Side-chain substitutions in a nanobody against a dioxygenase subunit

The target is the beta subunit of an aromatic-ring-hydroxylating dioxygenase: MSAHRNDAEFRRQVEDFLYLEASYLDRPDLDRWIELYTDDGTYWMPAVEDQEDPHNHLSLIYDDRVMMEIRRRNFVHPRAASKDYAVRCSHLIGNVRITEFDEATGNCTVTSNFHCAYWYWEEQTLFAGTYRHELVMTDEGLRIRHKRVDLINADAVHGAIIIYL

The starting binder is a nanobody: EVQLQESGGGLVQAGGSLRLSCAASGSISSDNVMGWYRQAPGKQREVVAVIEYDGIGYYVDSVKGRFTISRDNAKNTVYLQMNSLKPEDTAVYYCNVRSLWSGVFDEWGKGTLVTVSS

The predicted pose of the binder on its target:
Amino acid sequence: MSAHRNDAEFRRQVEDFLYLEASYLDRPDLDRWIELYTDDGTYWMPAVEDQEDPHNHLSLIYDDRVMMEIRRRNFVHPRAASKDYAVRCSHLIGNVRITEFDEATGNCTVTSNFHCAYWYWEEQTLFAGTYRHELVMTDEGLRIRHKRVDLINADAVHGAIIIYL
Amino acid sequence: EVQLQESGGGLVQAGGSLRLSCAASGSISSDNVMGWYRQAPGKQREVVAVIEYDGIGYYVDSVKGRFTISRDNAKNTVYLQMNSLKPEDTAVYYCNVRSLWSGVFDEWGKGTLVTVSS
């Protein structure tokens, strides 16, 4: 019986899962990264701090699994980003908090902060903000149903962001 | 800014066909992805079909073999040919355009109603 899903061991499991995701993004290994999502999983980077509905057309990225696969396929074929301009990333994730936990299912909501140092076209950029992960517990472990990425400068004019954060 | 205009919705009998179209106006990148999503009452908006700039199309399983997405890049227009329609296809259909590379906002159309009667 696992009645204490908010204990230190479960928190460690959640942290390790977020670190696994970050490692896939840093390689990058988008095949394995996409497999961390459920079949109905989504990734959302809103364009304004208080945006609550991704369908009001102000998102930097809003992807279902179909769009994730399309971006992955085109990431592998990056004419603009191929041989001399490979993307390199380094994610740091901290301040991990489990804000909701459903004892019946093992599902949880997790908030955290991130920094991502991003190298592309011989330039390093820093992305910083917060994550919200809606995680589901499956027979195969944790999976992502929804990931929200709030950049501290979400409403700035951004150049192309060719990676998932 | 990009604006999207859907047309072609309406009432049709089960087994019938409709063709939706969506024209995009304004400044659009040449690497855009266009698509159709639908939302039935009380349900979340779901993907129906998506097509890349080079014409590669992707479909949800429930419409494969019945729906065909296509595009005319000279007109910045995407089409959805819907054949063998079922009552379950009843929904508001929304056009969507996105850049492959973020930093360009995506845009949604206002929607066109498709009603399939049994």
């Amino acid at each position: 019986m696992s009645a204490h899903r908010n204990d230190a061991e479960f928190r460690r499991q959640v942290e390790d899962f977020l670190y696994l995701e970050a490692s896939y993004l840093d390689r990058p290994d988008l095949d394995r990264w996409i497999e961390l999502y459920t079949d109905d999983g989504t990734y959302w980077m809103p364009a304004v701090e208080d945006q609550e509905d991704p369908h009001n057309h102000l998102s930097l990225i809003y992807d279902d699994r179909v769009m994730m696969e399309i971006r992955r396929r085109n990431f592998v074929h990056p004419r603009a980003a191929s041989k001399d301009y490979a993307v390199r990333c380094s994610h740091l994730i901290g301040n991990v908090r489990i804000t909701e936990f459903d004892e019946a299912t093992g599902n949880c909501t997790v908030t955290s902060n991130f920094h991502c140092a991003y190298w592309y076209w011989e330039e390093q950029t820093l992305f910083a903000g917060t994550y919200r992960h809606e995680l589901v517990m499956t027979d195969e472990g944790l999976r992502i149903r929804h990931k929200r990425v709030d950049l501290i400068n979400a409403d700035a004019v951004h150049g192309a962001i060719i990676i998932y954060l | 800014e990009v604006q999207l205009q859907e047309s072609g919705g309406g009432l049709v009998q089960a087994g019938g066909s409709l063709r939706l179209s969506c024209a995009a106006s304004g400044s659009i990148s040449s690497d855009n992805v266009m698509g159709w999503y639908r939302q039935a009452p009380g349900k979340q908006r779901e993907v129906v079909a998506v097509i890349e700039y080079d014409g590669i199309g992707y479909y949800v399983d429930s419409v494969k073999g019945r729906f065909t997405i296509s595009r005319d890049n000279a007109k910045n227009t995407v089409y959805l040919q819907m054949n063998s329609l079922k009552p379950e296809d009843t929904a508001v259909y929304y056009c969507n355009v996105r850049s492959l590379w973020s930093g360009v906002f995506d845009e949604w159309g206002k929607g066109t109603l498709v009603t399939v009667s049994s």

The target site combines a helical stretch from Val66 to Asn74, a strand from Leu60 to Asp63, and loops that include His55 and the tail from Gly159 to Tyr164. Numbering is sequential along each chain, without an antibody scheme. All structures and binding outcomes here come from computation, not measurement. Each mutant is compared with the template, the best design so far, and substitutions are always in the binder.

Q: What's the likely effect of asparagine in place of Glu52, with alanine in place of Ser99?

A: Likely a large loss in binding. In CDR2, Glu52 lies against target Ile70, forms a salt bridge with Arg73 and hydrogen-bonds to Asn74, while Ser99 only grazes target Arg71. The lost charge may matter, but the mutant cannot be placed reliably, and neither substitution is tested alone.

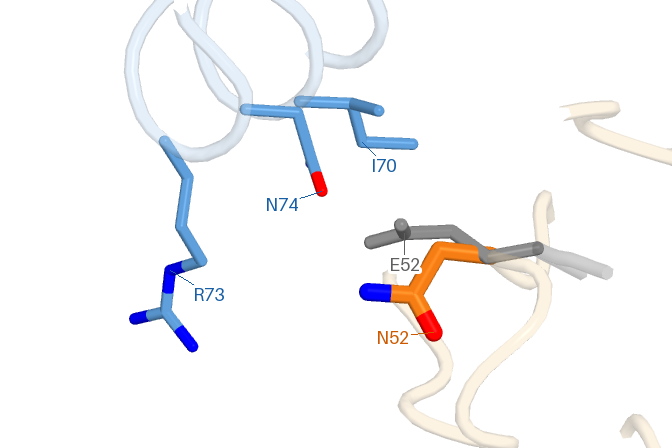
Asparagine replaces Glu52 near target Ile70, Arg73 and Asn74, with the old side chain gray, the new orange and target residues blue. Dashes in these pictures mark polar contacts in a single prediction; the text counts only contacts that most of the models share.

Q: Is histidine in place of Gly103 a gain-of-affinity substitution?

A: No, predicted affinity is essentially unchanged. This CDR3 glycine hardly reaches the target, whereas histidine rests on target Leu60 and hydrogen-bonds to its backbone. Arg98 loses its salt bridge to target Asp63, perhaps offsetting that.

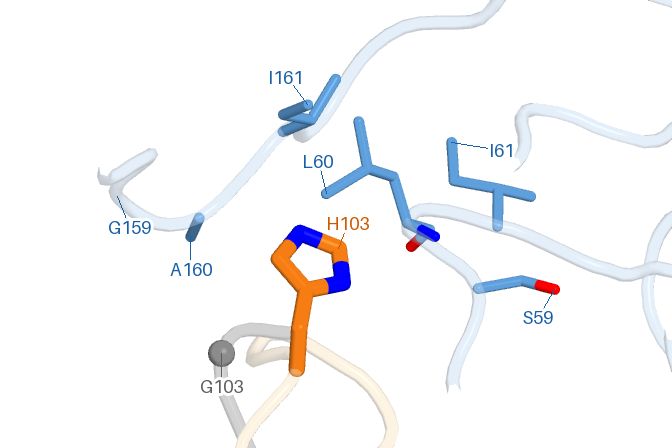
Histidine replaces Gly103 near target Leu60 and Gly159, with the old binder overlaid on the new pose.

Q: How does methionine in place of Arg98 affect affinity?

A: Predicted affinity decreases. Both CDR3 side chains contact target Met67, but only arginine pairs with Asp63 and hydrogen-bonds to the Tyr62 backbone. A nonpolar replacement apparently cannot make up for those bonds.

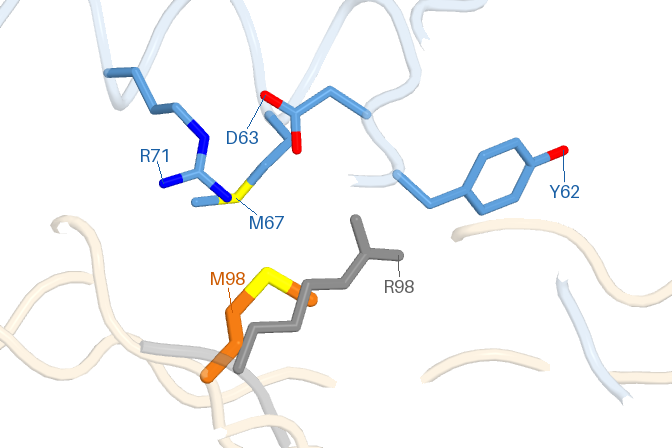
Methionine replaces Arg98 near target Tyr62, Asp63 and Met67.

Q: What's the likely effect of methionine in place of Gly103, with serine in place of Asp106?

A: Likely a gain in binding, and this mutant becomes the template. Asp106 only skirted the target, while Ser106 makes a backbone-to-backbone hydrogen bond with target Ser59. Val33 and Glu107 gain contacts with target Met67 and Leu58, respectively. Met103 finds no consistent partner, and the credit cannot be divided.

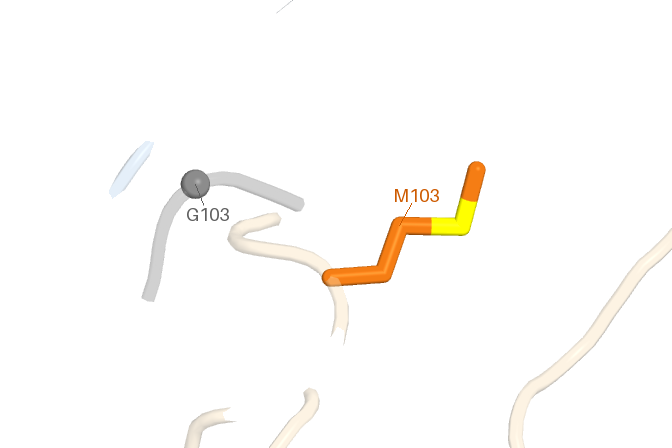
Methionine replaces Gly103, with the old binder overlaid on the new pose and no target residue near enough to draw.

Q: Does leucine in place of Glu52, with glutamate in place of Leu100, improve affinity?

A: No, predicted affinity falls sharply. Leu52 still contacts target Ile70 but cannot hydrogen-bond to Asn74. Glu100 in CDR3 bonds to target Asn74 and Arg73, yet gives up leucine's packing against Arg71. The acid may serve better at its original position, though either substitution could be responsible.

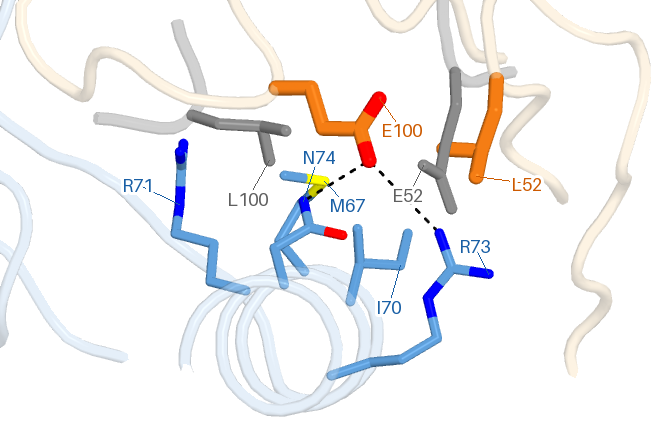
Glutamate replaces Leu100 and leucine replaces Glu52 near target Ile70, Arg71, Arg73 and Asn74.

Q: What happens to affinity with lysine in place of Ser106?

A: Predicted affinity decreases. The backbone bond to target Ser59 disappears, and lysine merely brushes target Leu58 and Tyr62. Ser99 also loses its backbone bond to target Arg71, suggesting that the long, charged side chain unsettles CDR3.

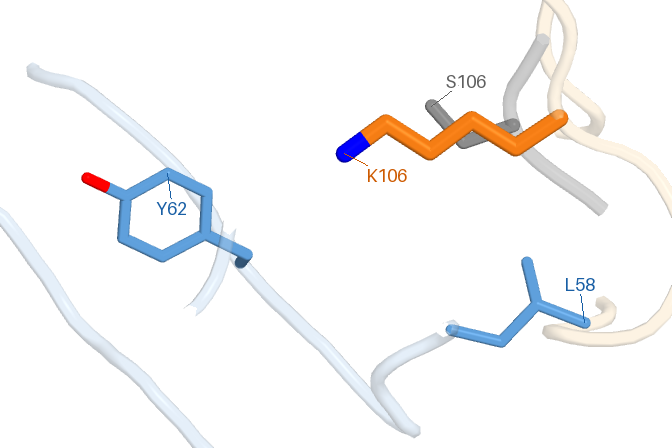
Lysine replaces Ser106 near target Leu58 and Tyr62, with the old binder overlaid on the new pose.

Q: What's the likely effect of phenylalanine in place of Arg98, with glutamine in place of Leu100?

A: Likely a large loss in binding. Phe98 retains contact with target Met67 but cannot bond to Tyr62 or Asp63. Gln100 loses leucine's hold on target Arg71 and Asn74. Both changes plausibly contribute.

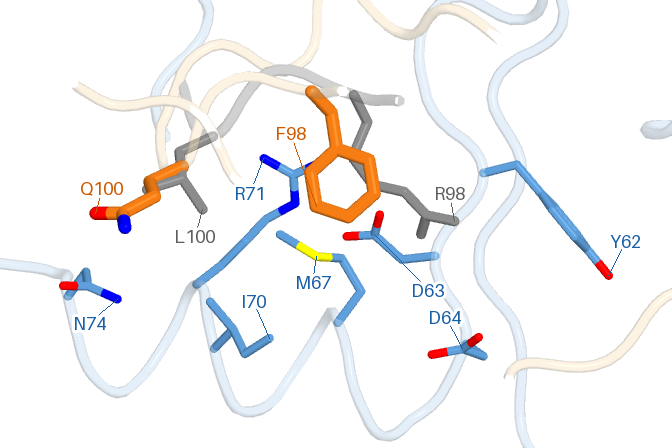
Phenylalanine replaces Arg98 and glutamine replaces Leu100 near target Asp63, Met67, Arg71 and Asn74.

Q: Does histidine in place of Tyr58, with tyrosine in place of Trp101, improve affinity?

A: No, predicted affinity stays about level. His58 in CDR2 keeps contact with target Ile70 but drops the hydrogen bond to Arg73. Tyr101 in CDR3 only skims target Ile162, where tryptophan rested. Ser102 and Met103 now reach target Ala160 and Tyr164, respectively, which may compensate.

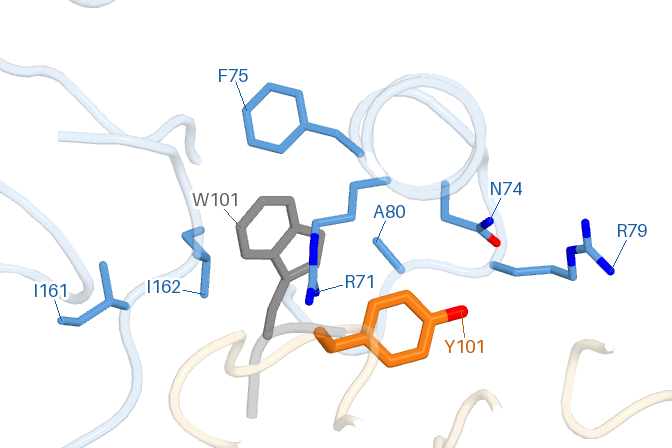
Tyrosine replaces Trp101 near target Ala80, Ile161 and Ile162.

Q: How does glycine in place of Ser99, with phenylalanine in place of Trp101, affect affinity?

A: There is no discernible predicted effect. Gly99 preserves the bond to target Arg71, which needs only the backbone. Phe101 keeps target Ile162 and adds Tyr85. Met103 gains a backbone bond to target Ile161 while Ser106 loses its own to Ser59, possibly an even trade.

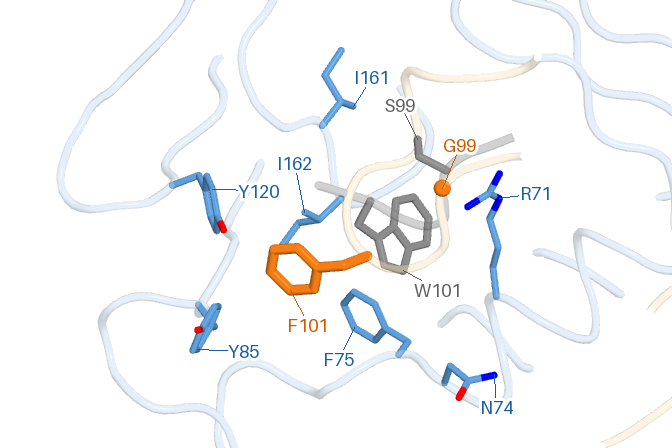
Phenylalanine replaces Trp101 and glycine replaces Ser99 near target Arg71, Tyr85 and Ile162.

Q: What's the likely effect of arginine in place of Glu52, with tyrosine in place of Phe105?

A: Likely a large loss in binding. Arg52 still reaches target Ile70 and Asn74, and Tyr105 in CDR3 keeps the backbone bond to target Leu60 while adding Leu58. These contacts do not explain the drop. Repulsion between Arg52 and target Arg73 might, but the substitutions are not separated.

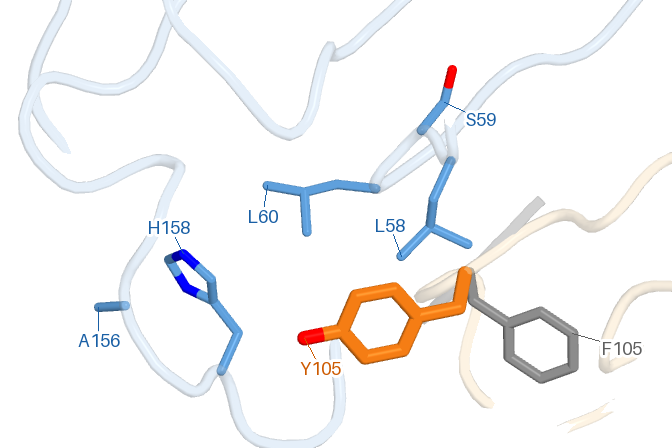
Tyrosine replaces Phe105 near target Leu58, Ser59 and Leu60.

Q: Is isoleucine in place of Val104 a gain-of-affinity substitution?

A: No, predicted affinity barely moves. Both CDR3 side chains sit against target Leu60, Ile61 and Ile161, so valine seems sufficient for this hydrophobic patch.

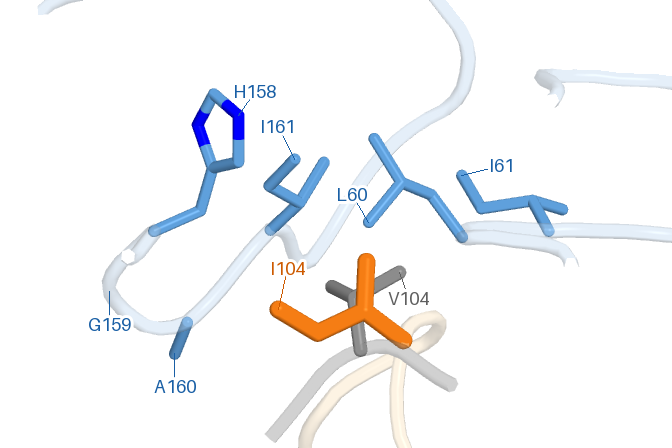
Isoleucine replaces Val104 near target Leu60, Ile61 and Ile161.

Q: What happens to affinity with isoleucine in place of Trp101?

A: Predicted affinity increases, and this mutant becomes the template. Isoleucine has less contact with target Ile162 than tryptophan had, and Ser106 loses its bond to target Ser59. However, Ser102 gains target Ala160, and Met103, now lying among target Ile61, Arg71 and Ile161 to Tyr164, bonds to the Ile161 backbone. The smaller side chain may let CDR3 settle against the tail, although phenylalanine brought similar new contacts without a gain.

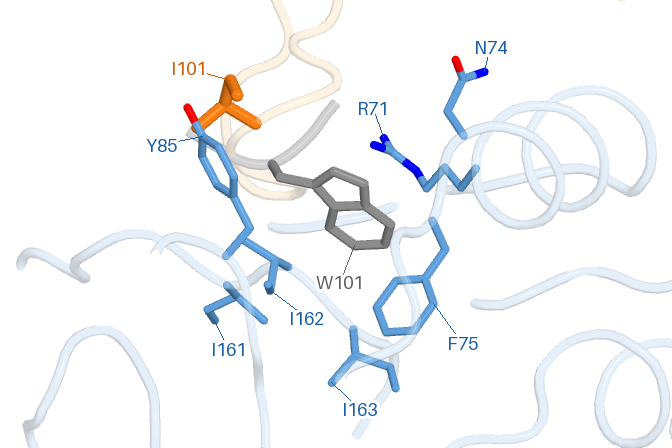
Isoleucine replaces Trp101 near target Ile161 and Ile162.

Q: What's the likely effect of aspartate in place of Ser102, with alanine in place of Met103?

A: Likely a loss in binding. Asp102 gives up serine's contact with target Ala160 and its hydrogen bond to the Ile161 backbone. Ala103 keeps none of methionine's contacts. Losing this grip on the largely nonpolar tail probably explains the result, though each substitution's share is unknown.

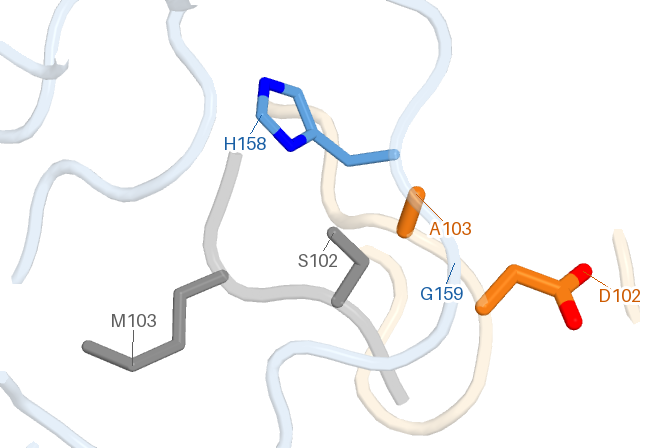
Alanine replaces Met103 and aspartate replaces Ser102 near target His158 and Gly159, with the old binder overlaid on the new pose.

Q: Does asparagine in place of both Asp31 and Ser102 improve affinity?

A: Yes, predicted affinity improves, and this mutant becomes the template. In CDR1, Asn31 lightly touches target Arg79, where aspartate had no lasting contact. Asn102, also neutral and polar, preserves serine's interactions with target Ala160 and Ile161, and framework Trp108 regains target His55. These small differences do not clearly account for the gain.

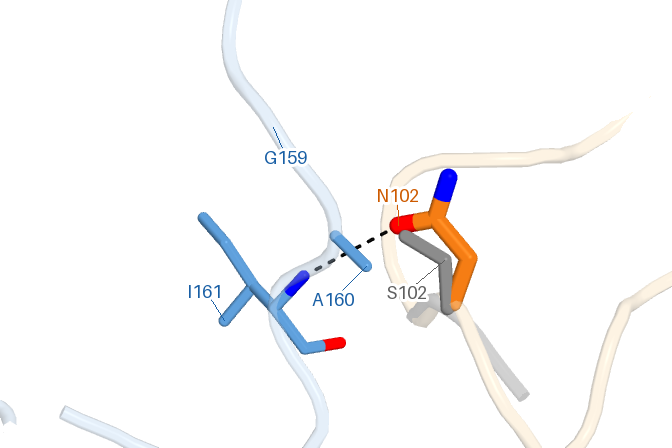
Asparagine replaces Ser102 near target Gly159, Ala160 and Ile161.

Q: How does lysine in place of Met103 affect affinity?

A: Predicted affinity decreases greatly. Lysine leaves methionine's pocket, loses the backbone bond to target Ile161 and only grazes target Val157 to Gly159, while the binder shifts position. A positive charge probably fits poorly among hydrophobic residues and beside target Arg71.

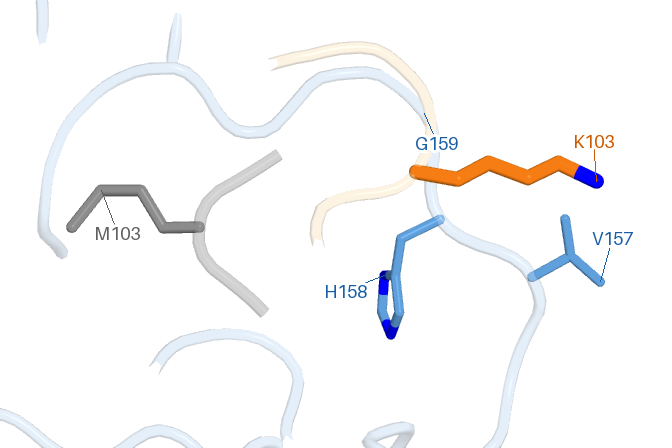
Lysine replaces Met103 near target Val157, His158 and Gly159, with the old binder overlaid on the new pose.

Q: What's the likely effect of asparagine in place of Arg98, with phenylalanine in place of Asn102?

A: Likely a large loss in binding. Asn98 hydrogen-bonds to target Arg71, removing a close approach of like charges, but forfeits the bonds to Tyr62 and Asp63. The pose changes, and Phe102 trades asparagine's hydrogen bond for Met103's pocket, detaching that methionine from target Ile61 and Arg71. Either disruption could be costly.

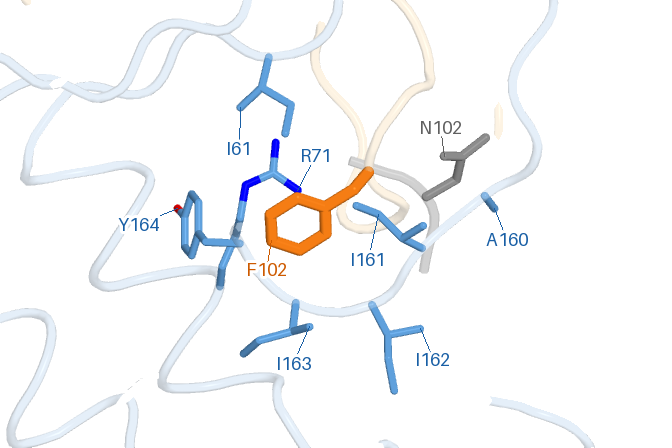
Phenylalanine replaces Asn102 near target Ile61, Arg71 and Ile161 to Tyr164.

The best design overall carries Asn31, Ile101, Asn102, Met103 and Ser106. It has a confidently modelled interface and is predicted to bind far better than the starting nanobody: EVQLQESGGGLVQAGGSLRLSCAASGSISSNNVMGWYRQAPGKQREVVAVIEYDGIGYYVDSVKGRFTISRDNAKNTVYLQMNSLKPEDTAVYYCNVRSLINMVFSEWGKGTLVTVSS

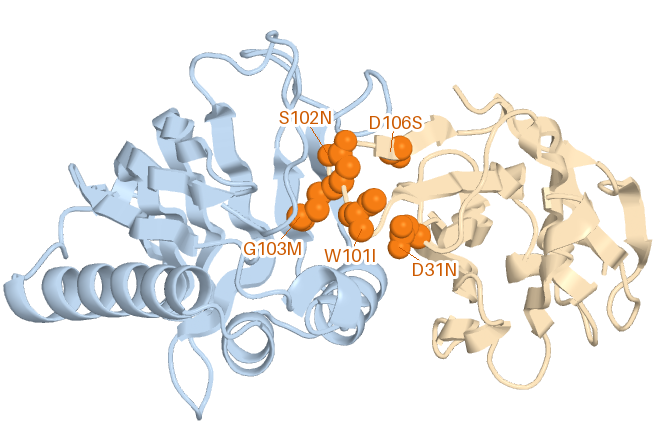
The final complex shows the target in pale blue, the binder in pale orange and the changed side chains as orange spheres.

So what does this target want? Along its helix and strand, the predictions favor binder Glu52 facing target Arg73 and Asn74, and binder Arg98 reaching target Asp63 and the Tyr62 backbone. Every mutant replacing either fares worse, although only Arg98 is changed alone. Binder Val33, Val47, Val50 and Tyr58 cover the hydrophobic surface around target Val66 and Ile70, Leu100 rests on target Asn74, and Arg45 and Trp108 meet target His55.

At the target's tail, the predictions favor binder methionine at 103 to fill the pocket, valine or isoleucine at 104, and a small, neutral hydrogen-bonding side chain at 102. They prefer isoleucine to an aromatic ring at 101. They argue against lysine at 103 or 106 and, less directly, against aspartate or phenylalanine at 102 and polar replacements for Leu100.